# Designing an antibody Fv against a Rhizobium response regulator

The target is a response regulator transcription factor from Rhizobium, possibly a single domain of it.

Target sequence: MQDTTIHITPREKEVLQLQCEGKTAAEMSTILSLSAHTVRTYQARIKEKAGVYKDTALVAFAFRHGWVE

Starting Fv, with heavy (HC) and light (LC) chains each numbered sequentially: VH: QVQLVQSGAEVKKPGSSVKVSCKASGGSSSVSIVSWVRQAPGQGLEWMGWINTLVGETNYAQKFQGRVIITADESSNTAYMELNSLKSEDTAVYYCAKLNFKFTFSDSPNSDRYFDIWGQGTMVTVSS VL: DIVLTQTPLSLPVSLGDQASISCRSSQSLVDLNGDTQLHWYLQKPGQSPKLLIYKVSNRFSGVPDRFSGSGSGTDFTLKISRVEAEDLGVYFCSQARYTPTLTFGAGTKLELK

A model of the two together, with the target as the first chain:
């Protein structure tokens, strides 16, 4: 059971939530006080954790897996 | 204990199509990446593509783009690989395998991306 | 495209020998998390491939300690300290650094002299 758990960090969840609300990387950068590079790094890490390649697949995964509502 | 059970061997004519199934049984119905890998007689392993079964996203090896269709039916825990326009060179054993895709918390480096469970293989023979 | 080159392609041995298999990648396999996504699989005659070593040097569950992996970035080695009959088969290295693409080496057949 423990071996199948996929966790995202609180910061990753903040980025993911804003992405699922349709925010751009620039908007997220402003809202979270992060560089655009850092936002894109979080997005890449979340995609790797979810085993998806495309941003639209990440959004679908986030809702279906229950990372966001 | 998760097991991957594949459909039986098939004999096909050139130009036809084949669809191989891969059913996951045992364990929980968690998110998985199901990959398809083939092996021609006496040859090595050749990755064909994969599907994320939760969202249906597929990714195909360039060589098979346009000929392979990978799908999944979440309700039956079954993935499928369809290969079209078969040629004699497509004679091979076709395997499905589960890609273990897991990251641990934080910025610490720890990620898993390897095939930990394999199906028994499905022989597909293409002959005239 | 990333290429994995295995040497040798055939490795004849006597039981009890030490065996060494090389895998070279055309590009670094170190990912953004600092993990090196190079894995080894064993396919015994008539069987499906099975995971042997993941991320360069980690033995998968149930793999005997006579198997060890080493390497860095682009050059990797699998060693068997004392070959047993059950170790015969084909060994493949594989990369998962450059997703979505996954790649296998051509394989090394470990066989009796």
């Amino acid at each position: 059971m423990q071996d199948t758990t996929i966790h995202i960090t609180p910061r990753e969840k903040e980025v993911l939530q804003l992405q699922c609300e349709g925010k751009t990387a620039a908007e997220m950068s402003t809202i979270l006080s992060l560089s655009a590079h850092t936002v894109r790094t979080y997005q890449a890490r979340i995609k790797e954790k979810a085993g998806v390649y495309k941003d639209t697949a990440l959004v679908a995964f986030a809702f279906r897996h229950g990372w966001v509502e | 204990q998760v097991q991957l059970v594949q459909s039986g061997a098939e004999v096909k004519k050139p130009g036809s199509s084949v669809k191989v199934s891969c059913k996951a049984s045992g364990g929980s119905s968690s998110v998985s990446i199901v990959s398809w890998v083939r092996q021609a007689p006496g040859q090595g392993l050749e990755w064909m593509g994969w599907i994320n079964t939760l969202v249906g996203e597929t990714n195909y090896a360039q060589k098979f783009q346009g000929r392979v269709i990978i799908t999944a039916d979440e309700s039956s825990n079954t993935a499928y690989m369809e290969l079209n326009s078969l040629k004699s060179e497509d004679t091979a054993v076709y395997y499905c395998a589960k890609l273990n895709f897991k990251f641990t918390f934080s910025d610490s480096p720890n990620s898993d991306r390897y095939f930990d469970i394999w199906g028994q293989g499905t022989m597909v023979t293409v002959s005239s | 495209d990333i290429v994995l080159t295995q040497t040798p392609l055939s490795l004849p041995v006597s039981l009890g020998d030490q065996a060494s298999i090389s895998c070279r990648s055309s590009q670094s396999l170190v990912d953004l998390n600092g993990d090196t996504q190079l894995h080894w699989y064993l396919q015994k005659p008539g069987q499906s491939p099975k995971l042997l070593i993941y991320k360069v040097s980690n033995r998968f569950s149930g793999v005997p300690d006579r198997f060890s992996g080493s390497g860095s970035g682009t050059d990797f080695t699998l060693k068997i300290s004392r070959v047993e009959a059950e170790d015969l088969g084909v060994y493949f290295c594989s990369q998962a650094r450059y997703t979505p693409t996954l790649t296998f080496g051509a394989g090394t057949k470990l066989e009796l002299k």

All structures and binding outcomes here are computer predictions, not measurements.

## Round 1

What does HC p.Phe101Gly + p.Lys102Ile, in CDR-H3, do to binding?

Predicted binding is reduced. Originally, HC Phe101 rests against target Gly51 and HC Lys102 against target Asp3. The variant cannot be placed reliably, so its contacts are unknown, though losing a ring and a positive charge may loosen the loop's hold. The starting design remains the parent sequence.

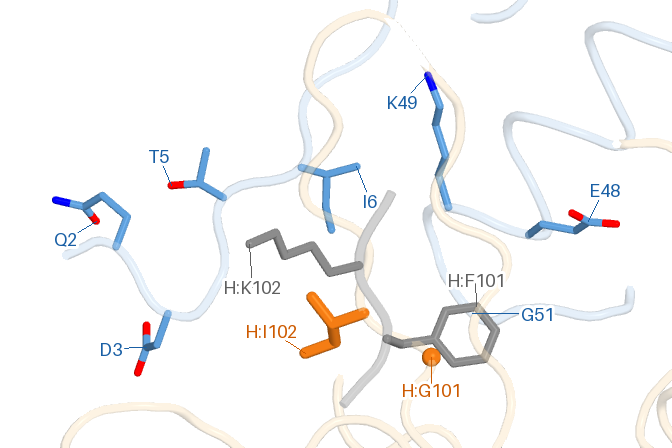
HC p.Phe101Gly + p.Lys102Ile, with old side chains gray, new ones orange, and target residues, including Asp3 and Gly51, blue. These views use one predicted model apiece and draw its polar contacts as dashes; the description keeps to bonds found in a majority of the models.

## Round 2

How does HC p.Val55Met + p.Asp107Arg, spanning CDR-H2 and CDR-H3, fare?

The pair is expected to reduce affinity and is dropped. In the parent sequence, HC Val55 fits against target Ala60 and Phe61, while HC Asp107 grazes target Arg45. No dependable complex emerges for the variant. Methionine might crowd the hydrophobic patch, or the new arginine might repel target Arg45.

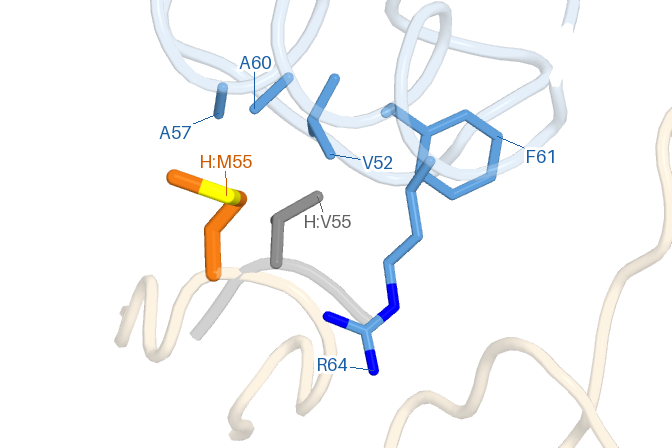
HC p.Val55Met beside target Ala57, Ala60 and Phe61.

## Round 3

What follows from HC p.Tyr114Arg + p.Asp116Tyr, near the end of CDR-H3?

Predicted binding is improved, and both substitutions enter the parent sequence. Neither old residue holds a stable contact. Now HC Arg114 lies against target Thr4 and hydrogen-bonds to it, while HC Tyr116 bonds to the backbone of target Gln2. HC Asn100 also gains a backbone pairing with target Thr4. Together, the changes appear to secure the target's N-terminal segment.

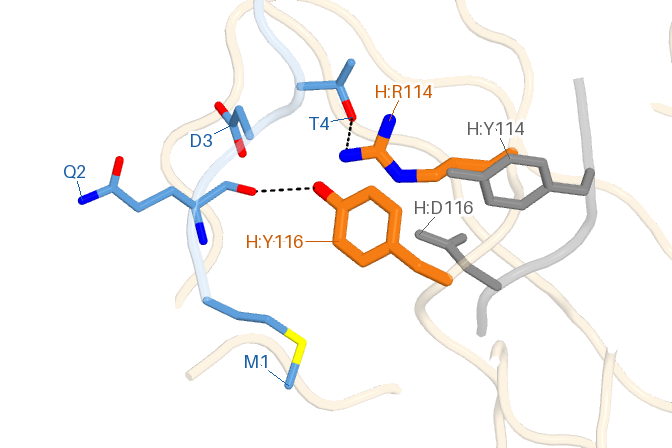
HC p.Tyr114Arg + p.Asp116Tyr with target Met1 through Thr4.

## Round 4

How does binding respond to LC p.Leu32Gly in CDR-L1?

It is predicted to weaken, so leucine stays. LC Leu32 covers target Ala44, Arg45 and Glu48, whereas glycine offers only a backbone hydrogen bond to that arginine. The salt bridge from LC Arg97 to target Glu48 also disappears. This helix face seems to favor a side chain large enough to cover it.

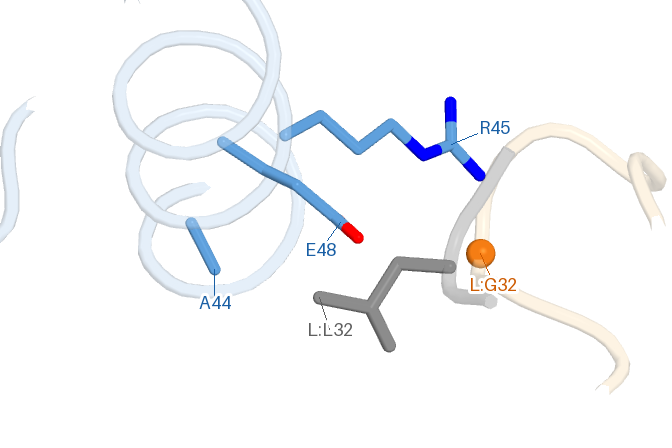
LC p.Leu32Gly facing target Ala44, Arg45 and Glu48.

## Round 5

What is the effect of HC p.Ser106Tyr + p.Asp107Asn in CDR-H3?

Predicted binding is reduced, and the parent sequence stands. HC Ser106 pairs backbone to backbone with target Ile8, but tyrosine's backbone bonds to target His7 instead. HC Asn107 also meets that histidine, where aspartate only brushes target Thr9 and Pro10. Disrupted strand pairing is a plausible cause, although neither substitution is tested alone.

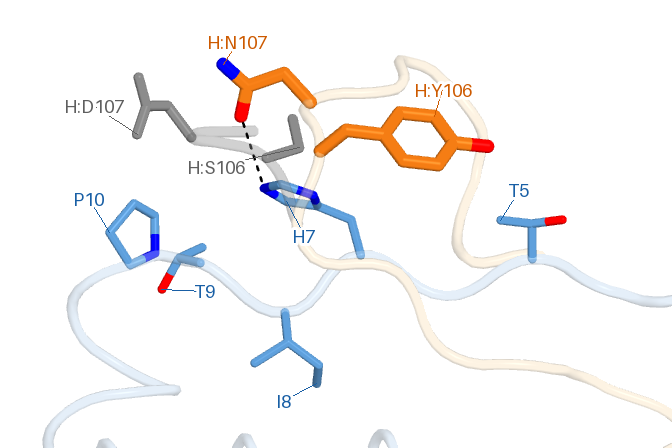
HC p.Ser106Tyr + p.Asp107Asn along target His7 through Pro10.

## Round 6

What happens with HC p.Asn52Arg + p.Asn110Tyr, in CDR-H2 and CDR-H3?

The combination is expected to reduce affinity sharply and is discarded. HC Asn52 hydrogen-bonds to the target backbone at Ala50 and Gly51, and HC Asn110 does so at target Thr5 and His7. Much bulkier residues probably disturb one or both sites, but the variant's binding arrangement is too uncertain to tell.

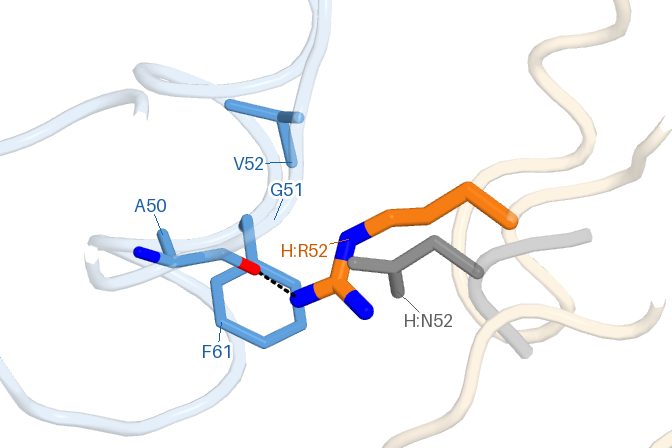
HC p.Asn52Arg near target Ala50, Gly51 and Val52.

## Round 7

How does HC p.Leu54Phe + p.Phe103Ile, in the same two loops, compare?

Predicted binding is reduced, so neither is kept. Phenylalanine at HC 54 retains leucine's contacts with target Phe61, Arg64 and His65. Isoleucine at HC 103 stays among target Ile6, Ile8, Ala50, Phe61 and Trp67, but lacks the ring's reach to target Lys49 and His65. Underfilling this largely hydrophobic pocket may explain the result, though the substitutions are not separated.

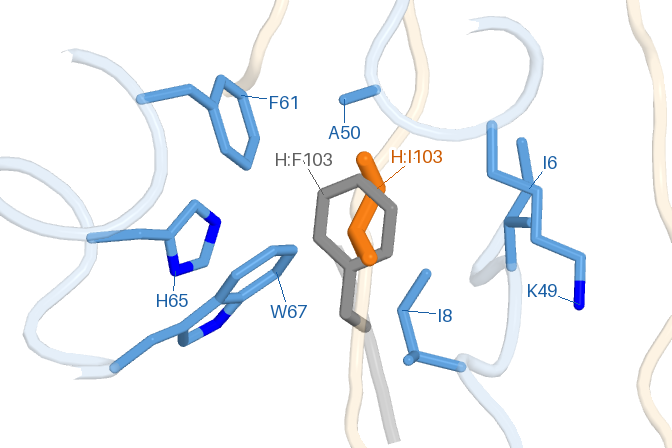
HC p.Phe103Ile among target Ile6, Ile8, Phe61, His65 and Trp67.

## Round 8

What does HC p.Thr104Ile do in CDR-H3?

It is expected to enhance affinity and joins the parent sequence. Like threonine, isoleucine pairs its backbone with target Ile6 and Ile8 and touches target Thr5, but it also reaches target His7. Its β-branched shape suits a strand, and the added nonpolar surface probably covers the neighboring target side chains better.

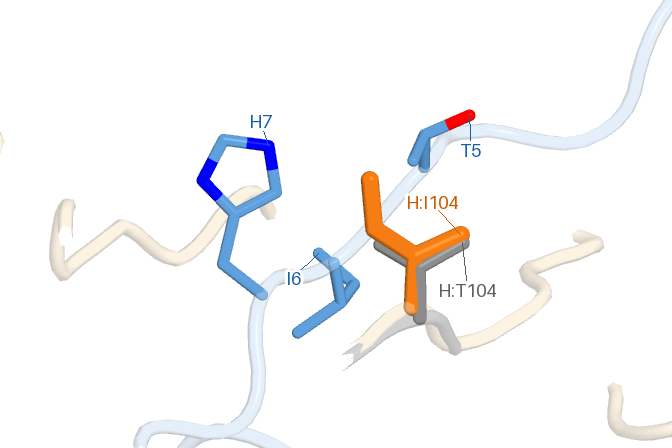
HC p.Thr104Ile alongside target Thr5, Ile6 and His7.

## Round 9

What comes of HC p.Leu99Asn, at the base of CDR-H3?

Predicted binding is reduced, and the substitution is set aside. Both residues only skim target Thr4. Elsewhere, hydrogen bonds to target His7 shift, with HC Ser108 and Asn110 losing theirs and HC Ser106 gaining one. These contacts offer no clear explanation.

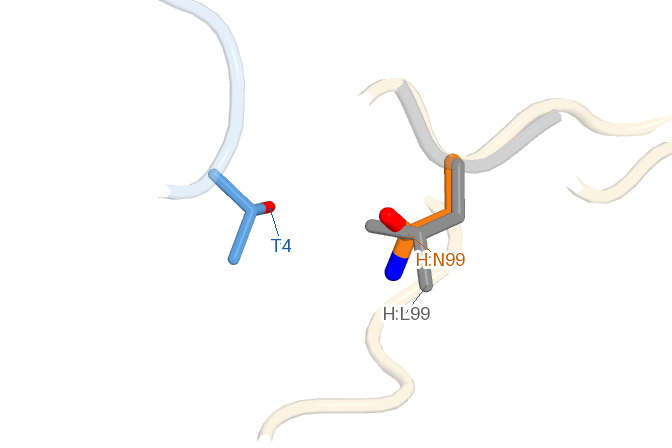
HC p.Leu99Asn near target Thr4.

## Round 10

How does the design respond to HC p.Asn52Gln + p.Pro109Ser, in CDR-H2 and CDR-H3?

Predicted binding is improved, and both carry forward. HC Gln52 keeps the hydrogen bond to the backbone of target Ala50, trading the one at target Gly51 for close contact with Gly51 and Val52. HC Ser109 hydrogen-bonds to target Arg45 and Lys49, where proline hardly engages. Glutamine's reach, serine's hydroxyl or both could be responsible.

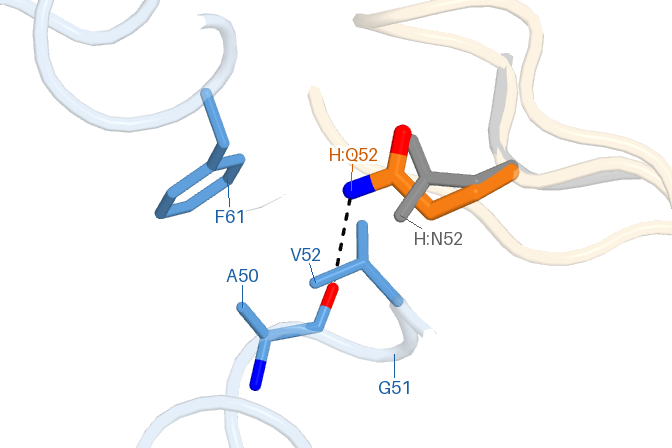
HC p.Asn52Gln beside target Ala50, Gly51 and Val52.

## Round 11

What happens when HC p.Leu99Asn + LC p.Asp35Glu alters CDR-H3 and CDR-L1 together?

This pair is expected to enhance affinity and is adopted. HC Asn99 now hydrogen-bonds to target Thr4, which leucine only grazes, and HC Ser30 gains a bond to target Asp3. Neither acid at LC 35 contacts the target consistently. Given round 9, any benefit from asparagine seems to depend on context, whether the LC substitution or the round 10 changes.

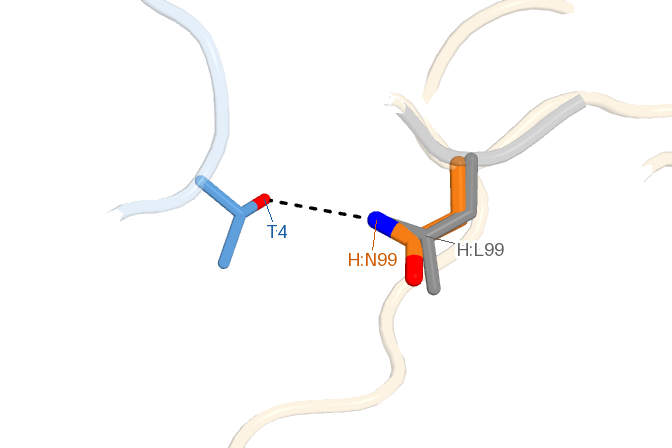
HC p.Leu99Asn shown with target Thr4.

## Round 12

How does HC p.Phe103Met, in CDR-H3, affect binding?

Predicted binding is reduced, so phenylalanine remains. Methionine reaches most of the same pocket and adds backbone hydrogen bonds with target His65 and Trp67, yet loses the packing against that histidine. In line with round 7, a broad, rigid ring appears to fill this site better than an aliphatic chain.

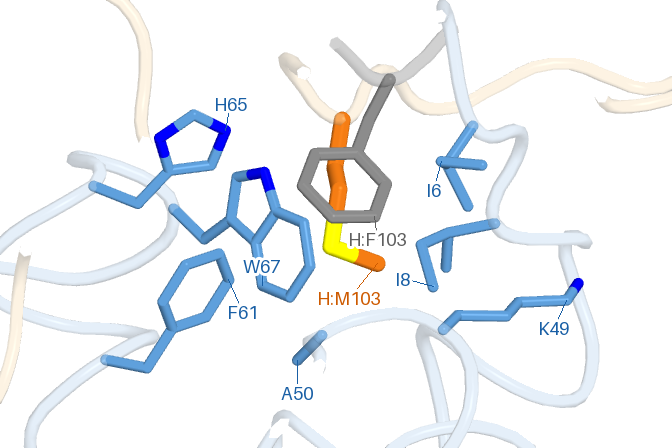
HC p.Phe103Met among target Ile6, Ile8, Phe61, His65 and Trp67.

## Round 13

What results from HC p.Glu57Ile + LC p.Arg97Lys, in CDR-H2 and CDR-L3?

Predicted binding is greatly reduced, and both are rejected. HC Glu57 lies against target Val52, Tyr53, Lys54 and Ala57, hydrogen-bonding to the target backbone at Tyr53 and Lys54. Isoleucine loses those bonds and touches only target Tyr53 and Ala57. Either residue at LC 97 merely brushes target Glu48, so the missing carboxylate is the likelier, though unproven, cause.

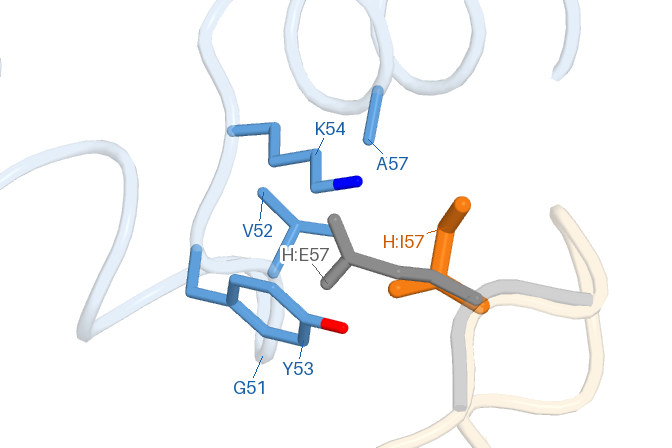
HC p.Glu57Ile against target Val52, Tyr53, Lys54 and Ala57.

## Round 14

What does HC p.Arg114Asn, in CDR-H3, change?

It is expected to reduce affinity, and arginine is retained. By now HC Arg114 has only a glancing contact with target Thr4, and asparagine has no lasting contact at all. So small a difference does not readily explain the outcome.

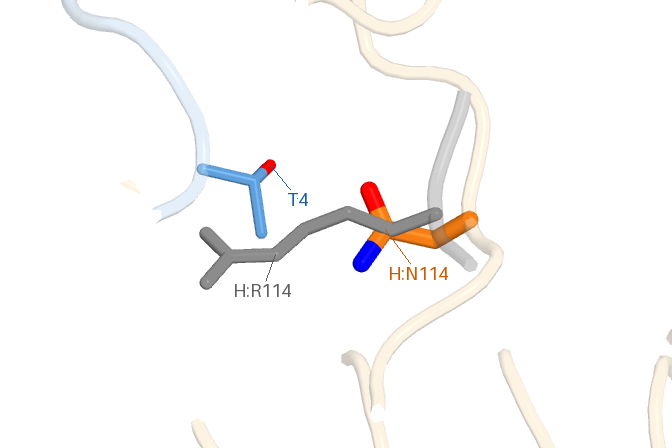
HC p.Arg114Asn near target Thr4.

## Round 15

How does HC p.Leu54Val + p.Ser109Pro, in CDR-H2 and CDR-H3, fare?

Predicted binding is essentially unchanged, and the parent sequence is kept. HC Val54 preserves leucine's contacts with target Phe61 and Arg64, but not His65. HC Pro109 gives up serine's hydrogen bond to target Lys49. Both lost contacts may be dispensable, which hints that HC Gln52 matters more in round 10, without isolating it.

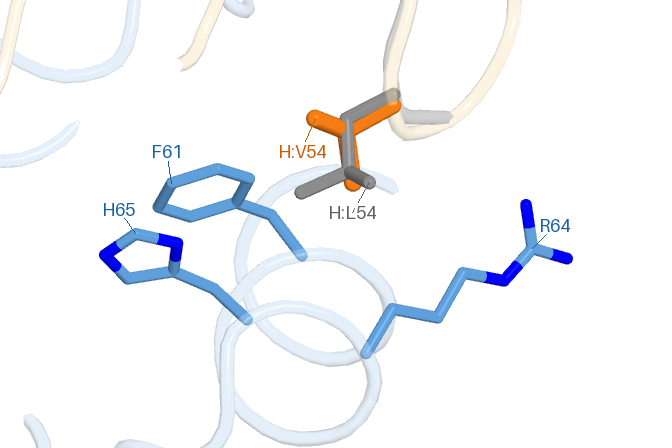
HC p.Leu54Val beside target Phe61, Arg64 and His65.

## The best design

The parent sequence from round 11 is the best overall, with a confidently modelled interface and predicted binding far better than at the start. It carries HC p.Asn52Gln + p.Leu99Asn + p.Thr104Ile + p.Pro109Ser + p.Tyr114Arg + p.Asp116Tyr and LC p.Asp35Glu.

Final sequence: VH: QVQLVQSGAEVKKPGSSVKVSCKASGGSSSVSIVSWVRQAPGQGLEWMGWIQTLVGETNYAQKFQGRVIITADESSNTAYMELNSLKSEDTAVYYCAKNNFKFIFSDSSNSDRRFYIWGQGTMVTVSS VL: DIVLTQTPLSLPVSLGDQASISCRSSQSLVDLNGETQLHWYLQKPGQSPKLLIYKVSNRFSGVPDRFSGSGSGTDFTLKISRVEAEDLGVYFCSQARYTPTLTFGAGTKLELK

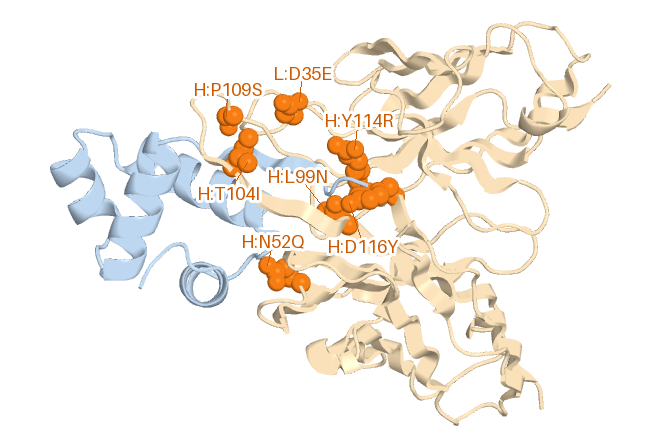
The final complex, with the target pale blue, the binder pale orange and the substituted side chains as orange spheres.

## What this target wants from a binder

The predictions favor a CDR-H3 whose backbone, at HC 100, 102, 104 and 106, pairs with the target strand from Thr4 to Ile8. Along it, they prefer an aromatic HC Phe103 in the hydrophobic pocket and a β-branched, nonpolar HC Ile104 over target Thr5 and His7. HC Arg114 and Tyr116 are favored as a pair near the target's N-terminus, and HC Asn99 only in some contexts.

The favored designs also use polar side chains to reach the target backbone: HC Glu57 at target Tyr53 and Lys54, HC Gln52 at target Ala50, and HC Asn110 at target Thr5 and His7. Modest aliphatic residues cover the helices, with HC Leu54 and Val55 around target Phe61 and LC Leu32 at target Arg45.

The predictions argue against removing the ring at HC 103, trimming LC 32 to glycine or placing asparagine at HC 114. On the evidence of paired substitutions only, they also discourage glycine at HC 101, tyrosine at HC 106 and, most strongly, bulky residues at HC 52 and 110 or a nonpolar one at HC 57.